# Nanobody changes against a Brevibacillus immunoglobulin-like domain

The target is the bacterial spore germination immunoglobulin-like domain-containing protein from Brevibacillus.

Target sequence: MKEDSQQAFRDVKVAESTVTYTVTGKASVFEGTYQYAVKQNGKVVAEGFGTASKGGPEWGTFTQKITIPSSKLTKNQPLTVELFEIDQESGEMKNKMVLPLK

Starting nanobody (numbered sequentially, like the target): QVQLVESGGGLVQAGGSLRLSCAASGYDLGDYQVGWFRQAPGKEREGVAAMFSLGGSTLYADSVKGRFTISRDKGKNTVYLQMDSLKPEDTATYYCAAMERDEDNYYYRHWGQGTQVTVSS

All structures and binding outcomes here are computational predictions, not measurements.

## L54S, L59A and Y106M

The first candidate combines L54S and L59A in CDR2 with Y106M in CDR3, and predicted affinity falls. Neither it nor the starting nanobody docks convincingly, so contacts offer no explanation.

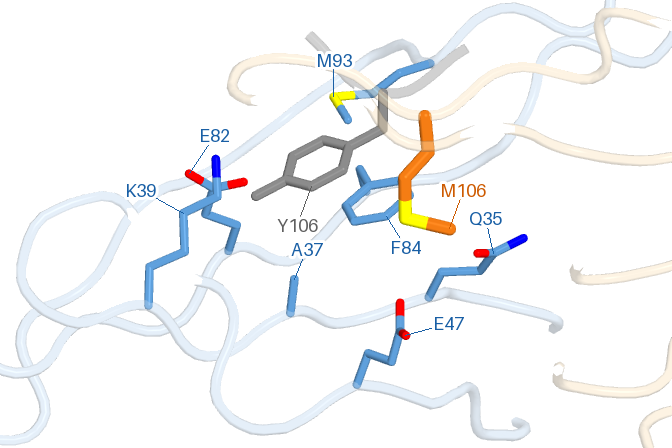
Y106M near target K39, E82 and F84, with the old side chain gray, the new one orange and target residues blue. Only one of the repeated predictions is pictured each time, with dashes for its possible hydrogen bonds; some don't hold up in repeat predictions, and the text doesn't count them.

## R101H

With R101H alone, in CDR3, predicted binding is weaker than at the start. The binder's placement remains uncertain.

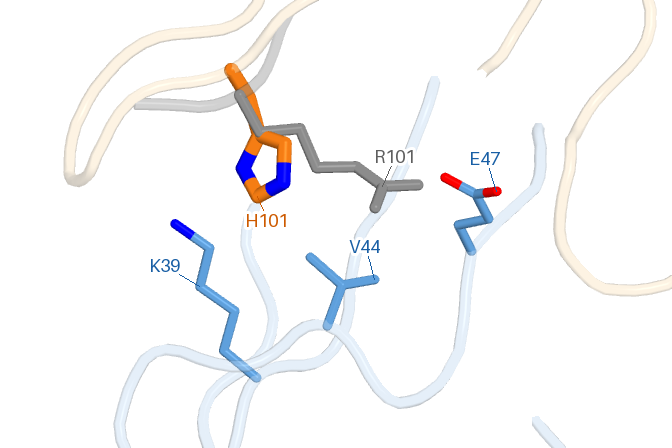
R101H near target K39, V44 and E47.

## E103G, N105W and Y106D

The CDR3 changes E103G, N105W and Y106D make the nanobody less likely to bind, by the model. Again no reliable pose emerges, and the starting sequence remains the working design.

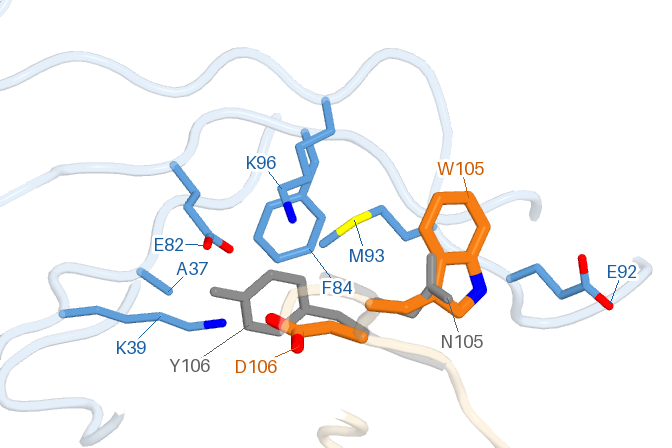
Y106D and N105W near target K39, E82, F84 and M93.

## F52T, R101H and Y106K

When F52T in CDR2 accompanies R101H and Y106K, predicted affinity rises, and this candidate becomes the working design. A defined interface appears. Binder T52 rests against target E47 and F49. Binder K106 forms a salt bridge with target E82, lies against F84 and M93, and hydrogen-bonds backbone to backbone with M93, although it sits near the similarly charged K39. Binder H101 makes no consistent contact. No single change can take the credit.

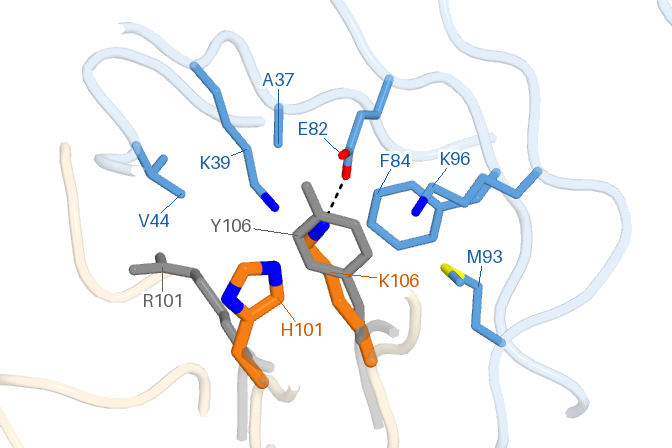
Y106K and R101H near target K39, V44, E82 and F84.

## A50E, L59F and D104F

Predicted affinity decreases with A50E and L59F in CDR2 plus D104F in CDR3. Previously, binder A50 and L59 both touched target F49, L59 also met T33, and the backbone of binder D104 hydrogen-bonded to target K96. The pose now becomes uncertain, possibly because larger side chains crowd F49.

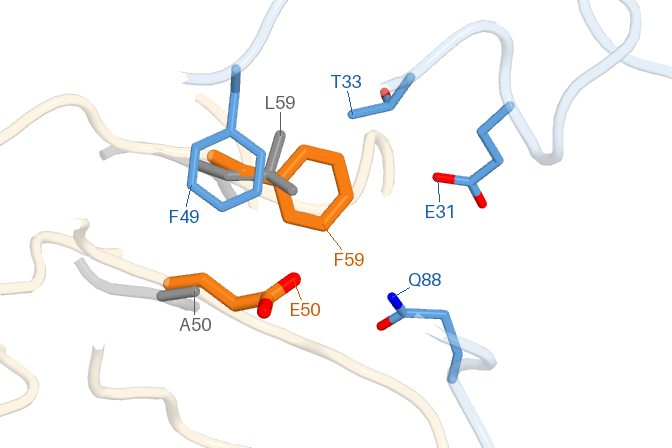
L59F and A50E near target T33 and F49.

## K106S

K106S gives stronger predicted binding and is carried forward. Serine keeps the contact with target F84 but gives up those with E82 and M93. Elsewhere, binder H101 now touches target V44 and hydrogen-bonds to E47, while binder Q33 in CDR1 meets target F49. These gains, perhaps with relief of repulsion from target K39, may outweigh the lost salt bridge.

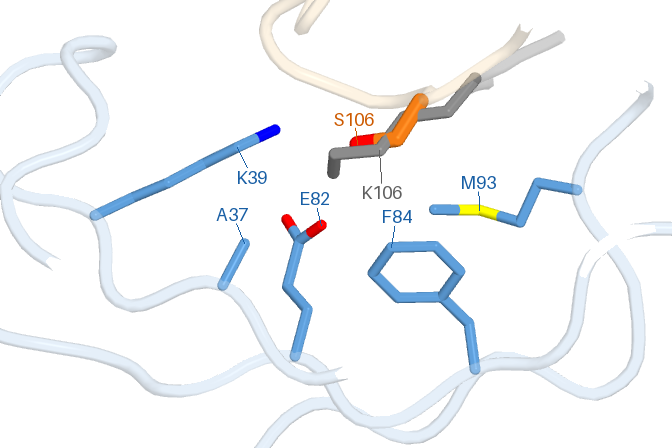
K106S near target K39, E82, F84 and M93.

## S53A, E103D and S106K

Combining S53A in CDR2 with E103D and S106K leaves predicted affinity about level, so the working design stands. The returning lysine regains target M93 but not the E82 salt bridge. Binder position 53 keeps its backbone hydrogen bond to target E47, and position 103 loses its faint contact with target K39 and E82. Binder D104 gains a salt bridge to target K39 while binder Q33 leaves F49, so gains and losses may cancel.

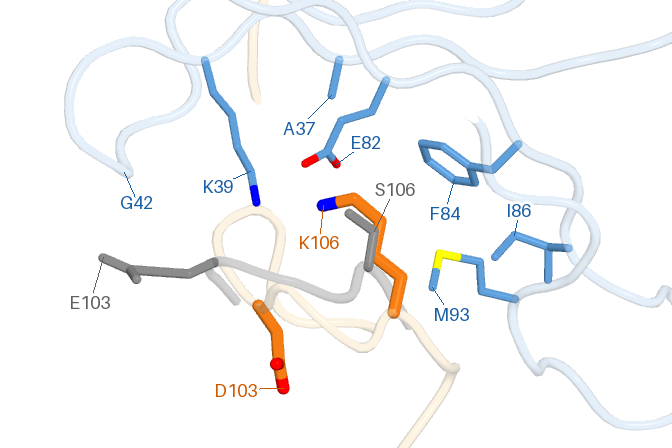
S106K and E103D near target K39, E82, F84 and M93.

## G55D

G55D, in CDR2, is less likely to bind, by the model, and is dropped. Neither residue holds a contact with the target, and binder S53 even gains a hydrogen bond to target E47. The contacts do not explain the decline, though the loop may need glycine's flexibility.

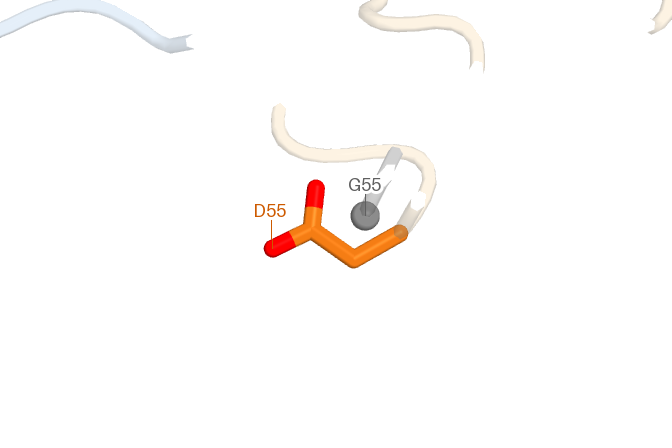
G55D, with no target residue near enough to draw.

## T52I

Predicted affinity falls with T52I. Isoleucine covers target E47, G48 and F49 as threonine does, but its neighbors suffer: binder S53 loses its backbone bond to target E47, and binder L54 leaves target V44 and V45. The extra bulk may push CDR2 off this strand, and threonine stays.

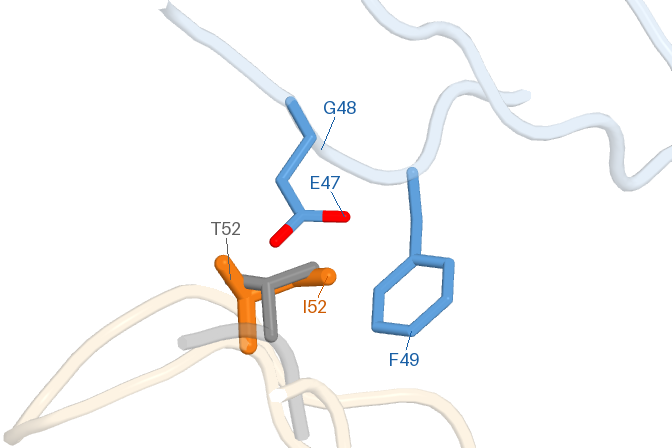
T52I beside target E47, G48 and F49.

## S53A

With S53A alone, predicted affinity increases, and the change joins the working design. The hydrogen bond to target E47 comes from the binder's backbone, so it survives removal of the hydroxyl. The unchanged contacts leave the gain unexplained.

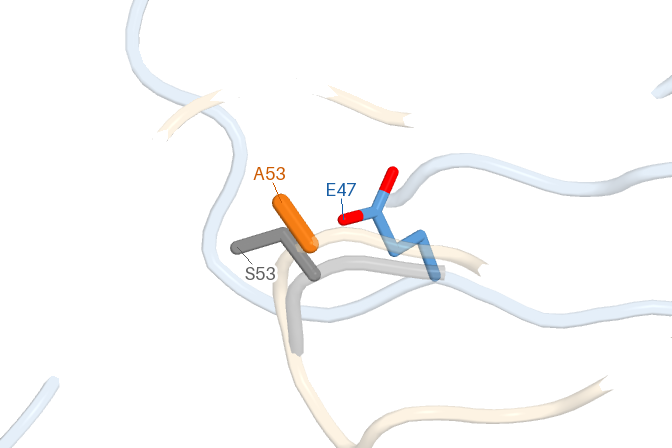
S53A beside target E47.

## Y107E

Y107E, in CDR3, leaves predicted binding essentially unchanged and is not kept. Glutamate retains tyrosine's contact with target E92, also touches M93 and hydrogen-bonds to its backbone. Binder W111 reaches target G91 as well, but these additions bring no net benefit.

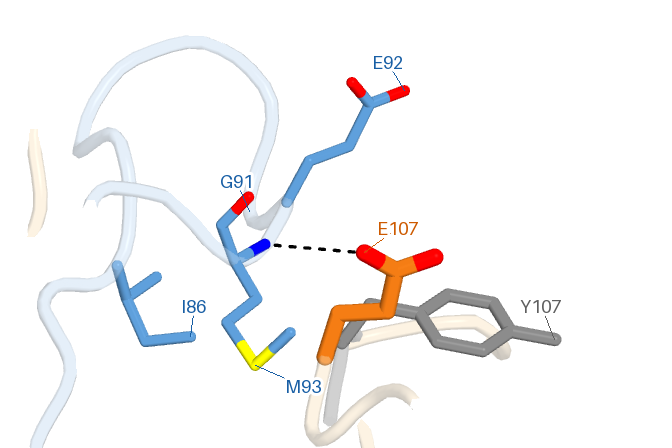
Y107E near target G91, E92 and M93.

## Y108R

Predicted affinity falls sharply with Y108R, in CDR3. The tyrosine lies against target I86 and G91 and shares a backbone hydrogen bond with G91. Arginine holds none of these contacts, and binder S106 loses target F84 too. An aromatic ring on this nonpolar patch appears to anchor the loop in a way that a flexible, charged side chain cannot.

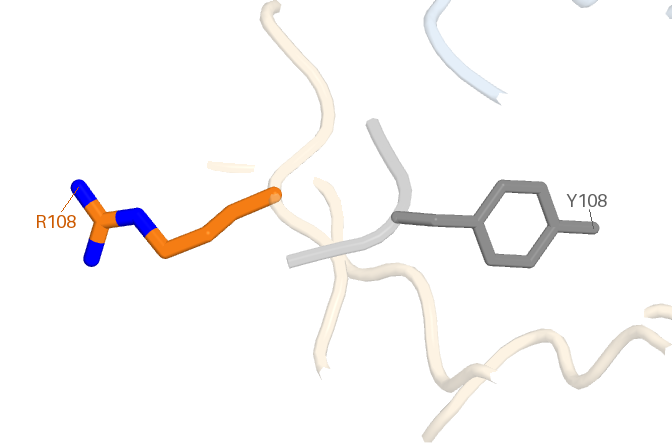
Y108R, with the old binder overlaid on the new pose and no target residue near enough to draw.

## Y107A

With Y107A, predicted affinity holds steady, and the working design keeps tyrosine. Alanine still touches target E92, and binder R109 gains a salt bridge to that residue. Since glutamate is also tolerated, the ring at 107 seems dispensable.

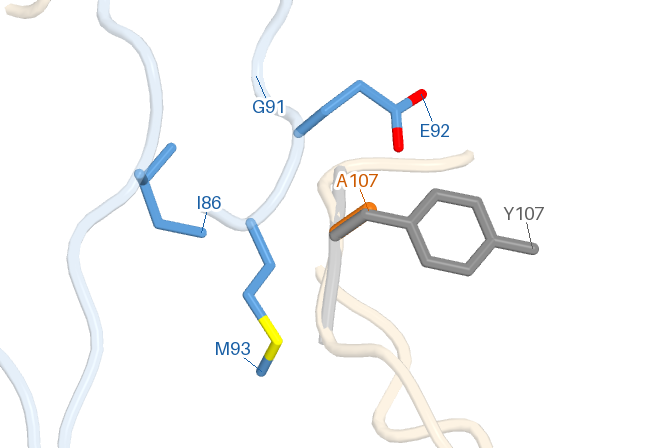
Y107A near target G91, E92 and M93.

## A50V, L59N and D102Y

A candidate with A50V, L59N and the CDR3 change D102Y has much weaker predicted binding. Binder V50 and N59 still touch target F49, but position 59 loses T33. Binder Y102 only grazes target K39, to which the backbone of D102 had hydrogen-bonded. Binder Q33 and framework R45 also lose packing against target F49 and E89, respectively, and a new salt bridge from binder D104 to target K96 does not compensate. The three effects cannot be separated.

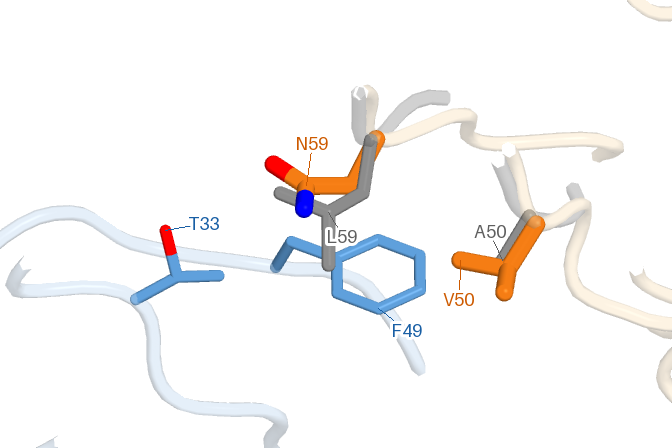
L59N and A50V beside target T33 and F49.

## L54I, L59D and S106R

L54I, L59D and S106R together make the nanobody more likely to bind, by the model, and all three enter the working design. Binder I54 keeps leucine's contacts with target V44, V45 and E47. Binder D59 still lies against target T33 and F49 and adds a hydrogen bond to T33. Binder R106 keeps serine's contact with target F84 and the backbone bond to M93 that serine shows by this stage. It adds packing on M93 and a salt bridge to E82, despite the nearby positive charges of target K39 and K96.

Binder S57 also gains hydrogen bonding to the backbone of target F49, and framework G47 to that of target Q88. The added polar contacts plausibly help, though no change is isolated.

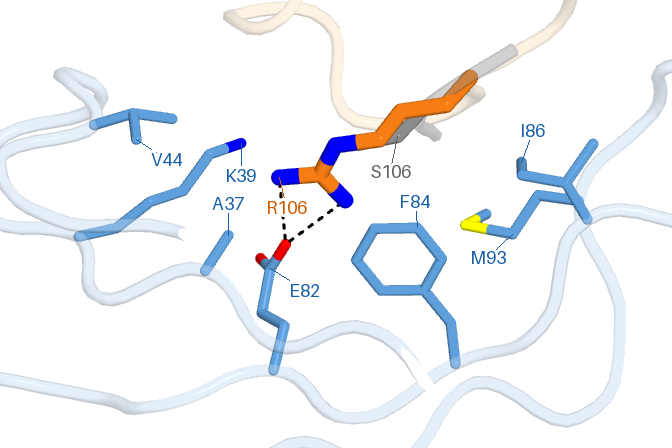
S106R near target K39, E82, F84 and M93.

## A50T

Predicted affinity decreases steeply with A50T. Alanine sits against target F49, whereas threonine scarcely reaches it. Binder T52 and S57 both lose target G48, and S57 loses its bond to the F49 backbone. A larger, branched residue apparently disturbs the seating of CDR2, consistent with the earlier candidates carrying valine or glutamate here.

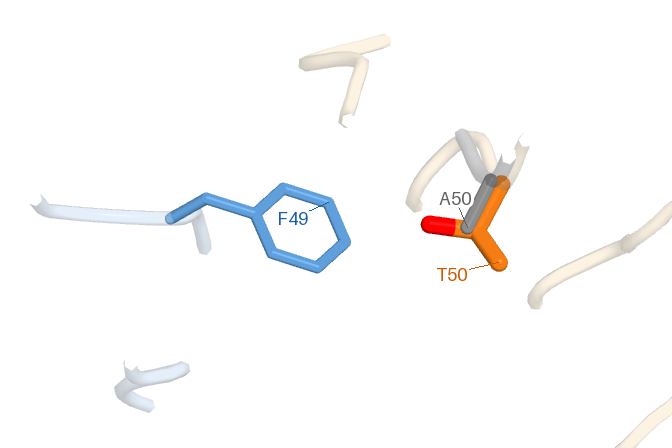
A50T beside target F49.

## R106Y

R106Y leaves predicted binding about as strong as before, and arginine is retained. Tyrosine keeps the contacts with target F84 and M93, extends to A37, and hydrogen-bonds to both K39 and E82 in place of the salt bridge. Meanwhile, binder H101 loses target E47 and binder D104 loses its salt bridge to target K39, which may offset the gains.

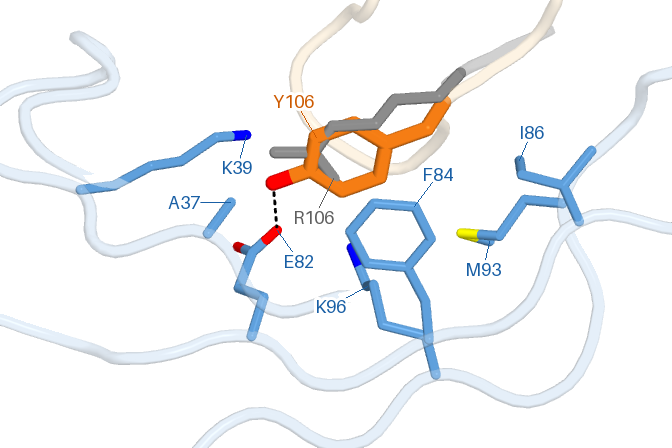
R106Y near target A37, K39, E82, F84 and M93.

## T52F, S57G and D59L

The CDR2 changes T52F, S57G and D59L make binding far less likely, by the model. No dependable pose remains. All three original residues contact target F49, so these changes add bulk at that site while removing the side chains that hydrogen-bond to target T33 and the F49 backbone.

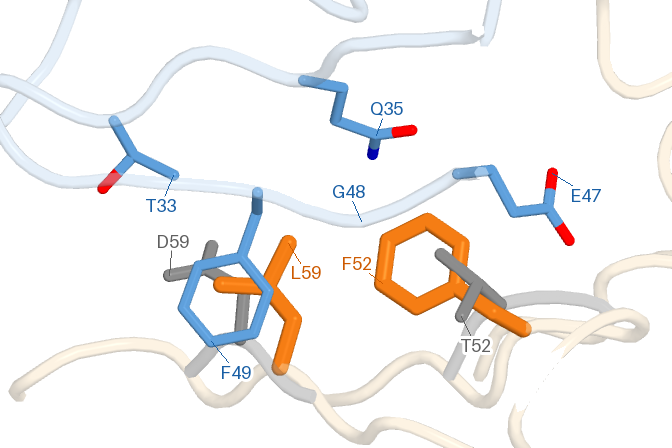
T52F and D59L near target T33, E47, G48 and F49.

## T52F, I54L and R106Y

With T52F, I54L and R106Y, predicted affinity falls a long way. The pose is again unresolved, leaving no firm contacts with target E47 and F49 or around F84. Binder L54 works in earlier designs and R106Y alone is neutral, so F52 is the likeliest cause. No sequence carrying it docks convincingly.

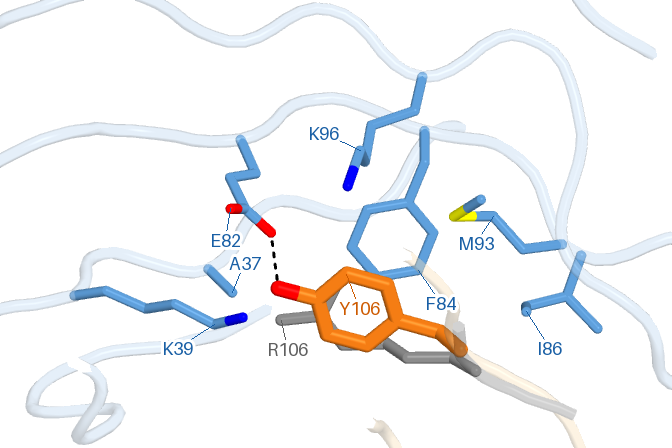
R106Y near target K39, E82, F84 and M93.

## The final design

The best design carries F52T, S53A, L54I, L59D, R101H and Y106R. Its predicted binding is far stronger than that of the start, and its interface is modelled with confidence.

Final sequence: QVQLVESGGGLVQAGGSLRLSCAASGYDLGDYQVGWFRQAPGKEREGVAAMTAIGGSTDYADSVKGRFTISRDKGKNTVYLQMDSLKPEDTATYYCAAMEHDEDNRYYRHWGQGTQVTVSS

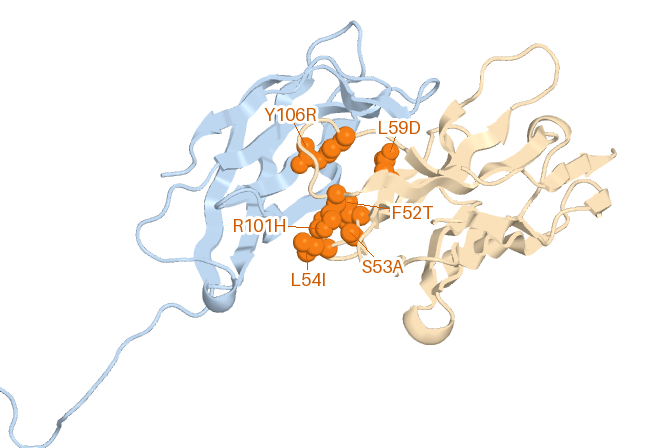
The final complex, with the target pale blue, the binder pale orange and side chains that differ from the start as orange spheres.

## What the target wants

The predictions favor a compact CDR2 lying along target V44 to F49. This means alanine at binder 50 and 53, threonine at 52, an aliphatic residue at 54 and glycine at 55. Binder S57 and D59 supply hydrogen bonds to the target F49 backbone and T33, though neither is tested alone.

In CDR3, the predictions favor tyrosine at 108 against target I86 and G91, supported by binder H101 at target V44 and E47 and binder D104 at target K39. Position 106 touches target F84 whether it is serine, lysine, arginine or tyrosine, and its salt bridge to E82 appears optional. Position 107 is permissive. The main changes to avoid are extra bulk at binder 50 or 52, aspartate at 55 and arginine in place of the ring at 108.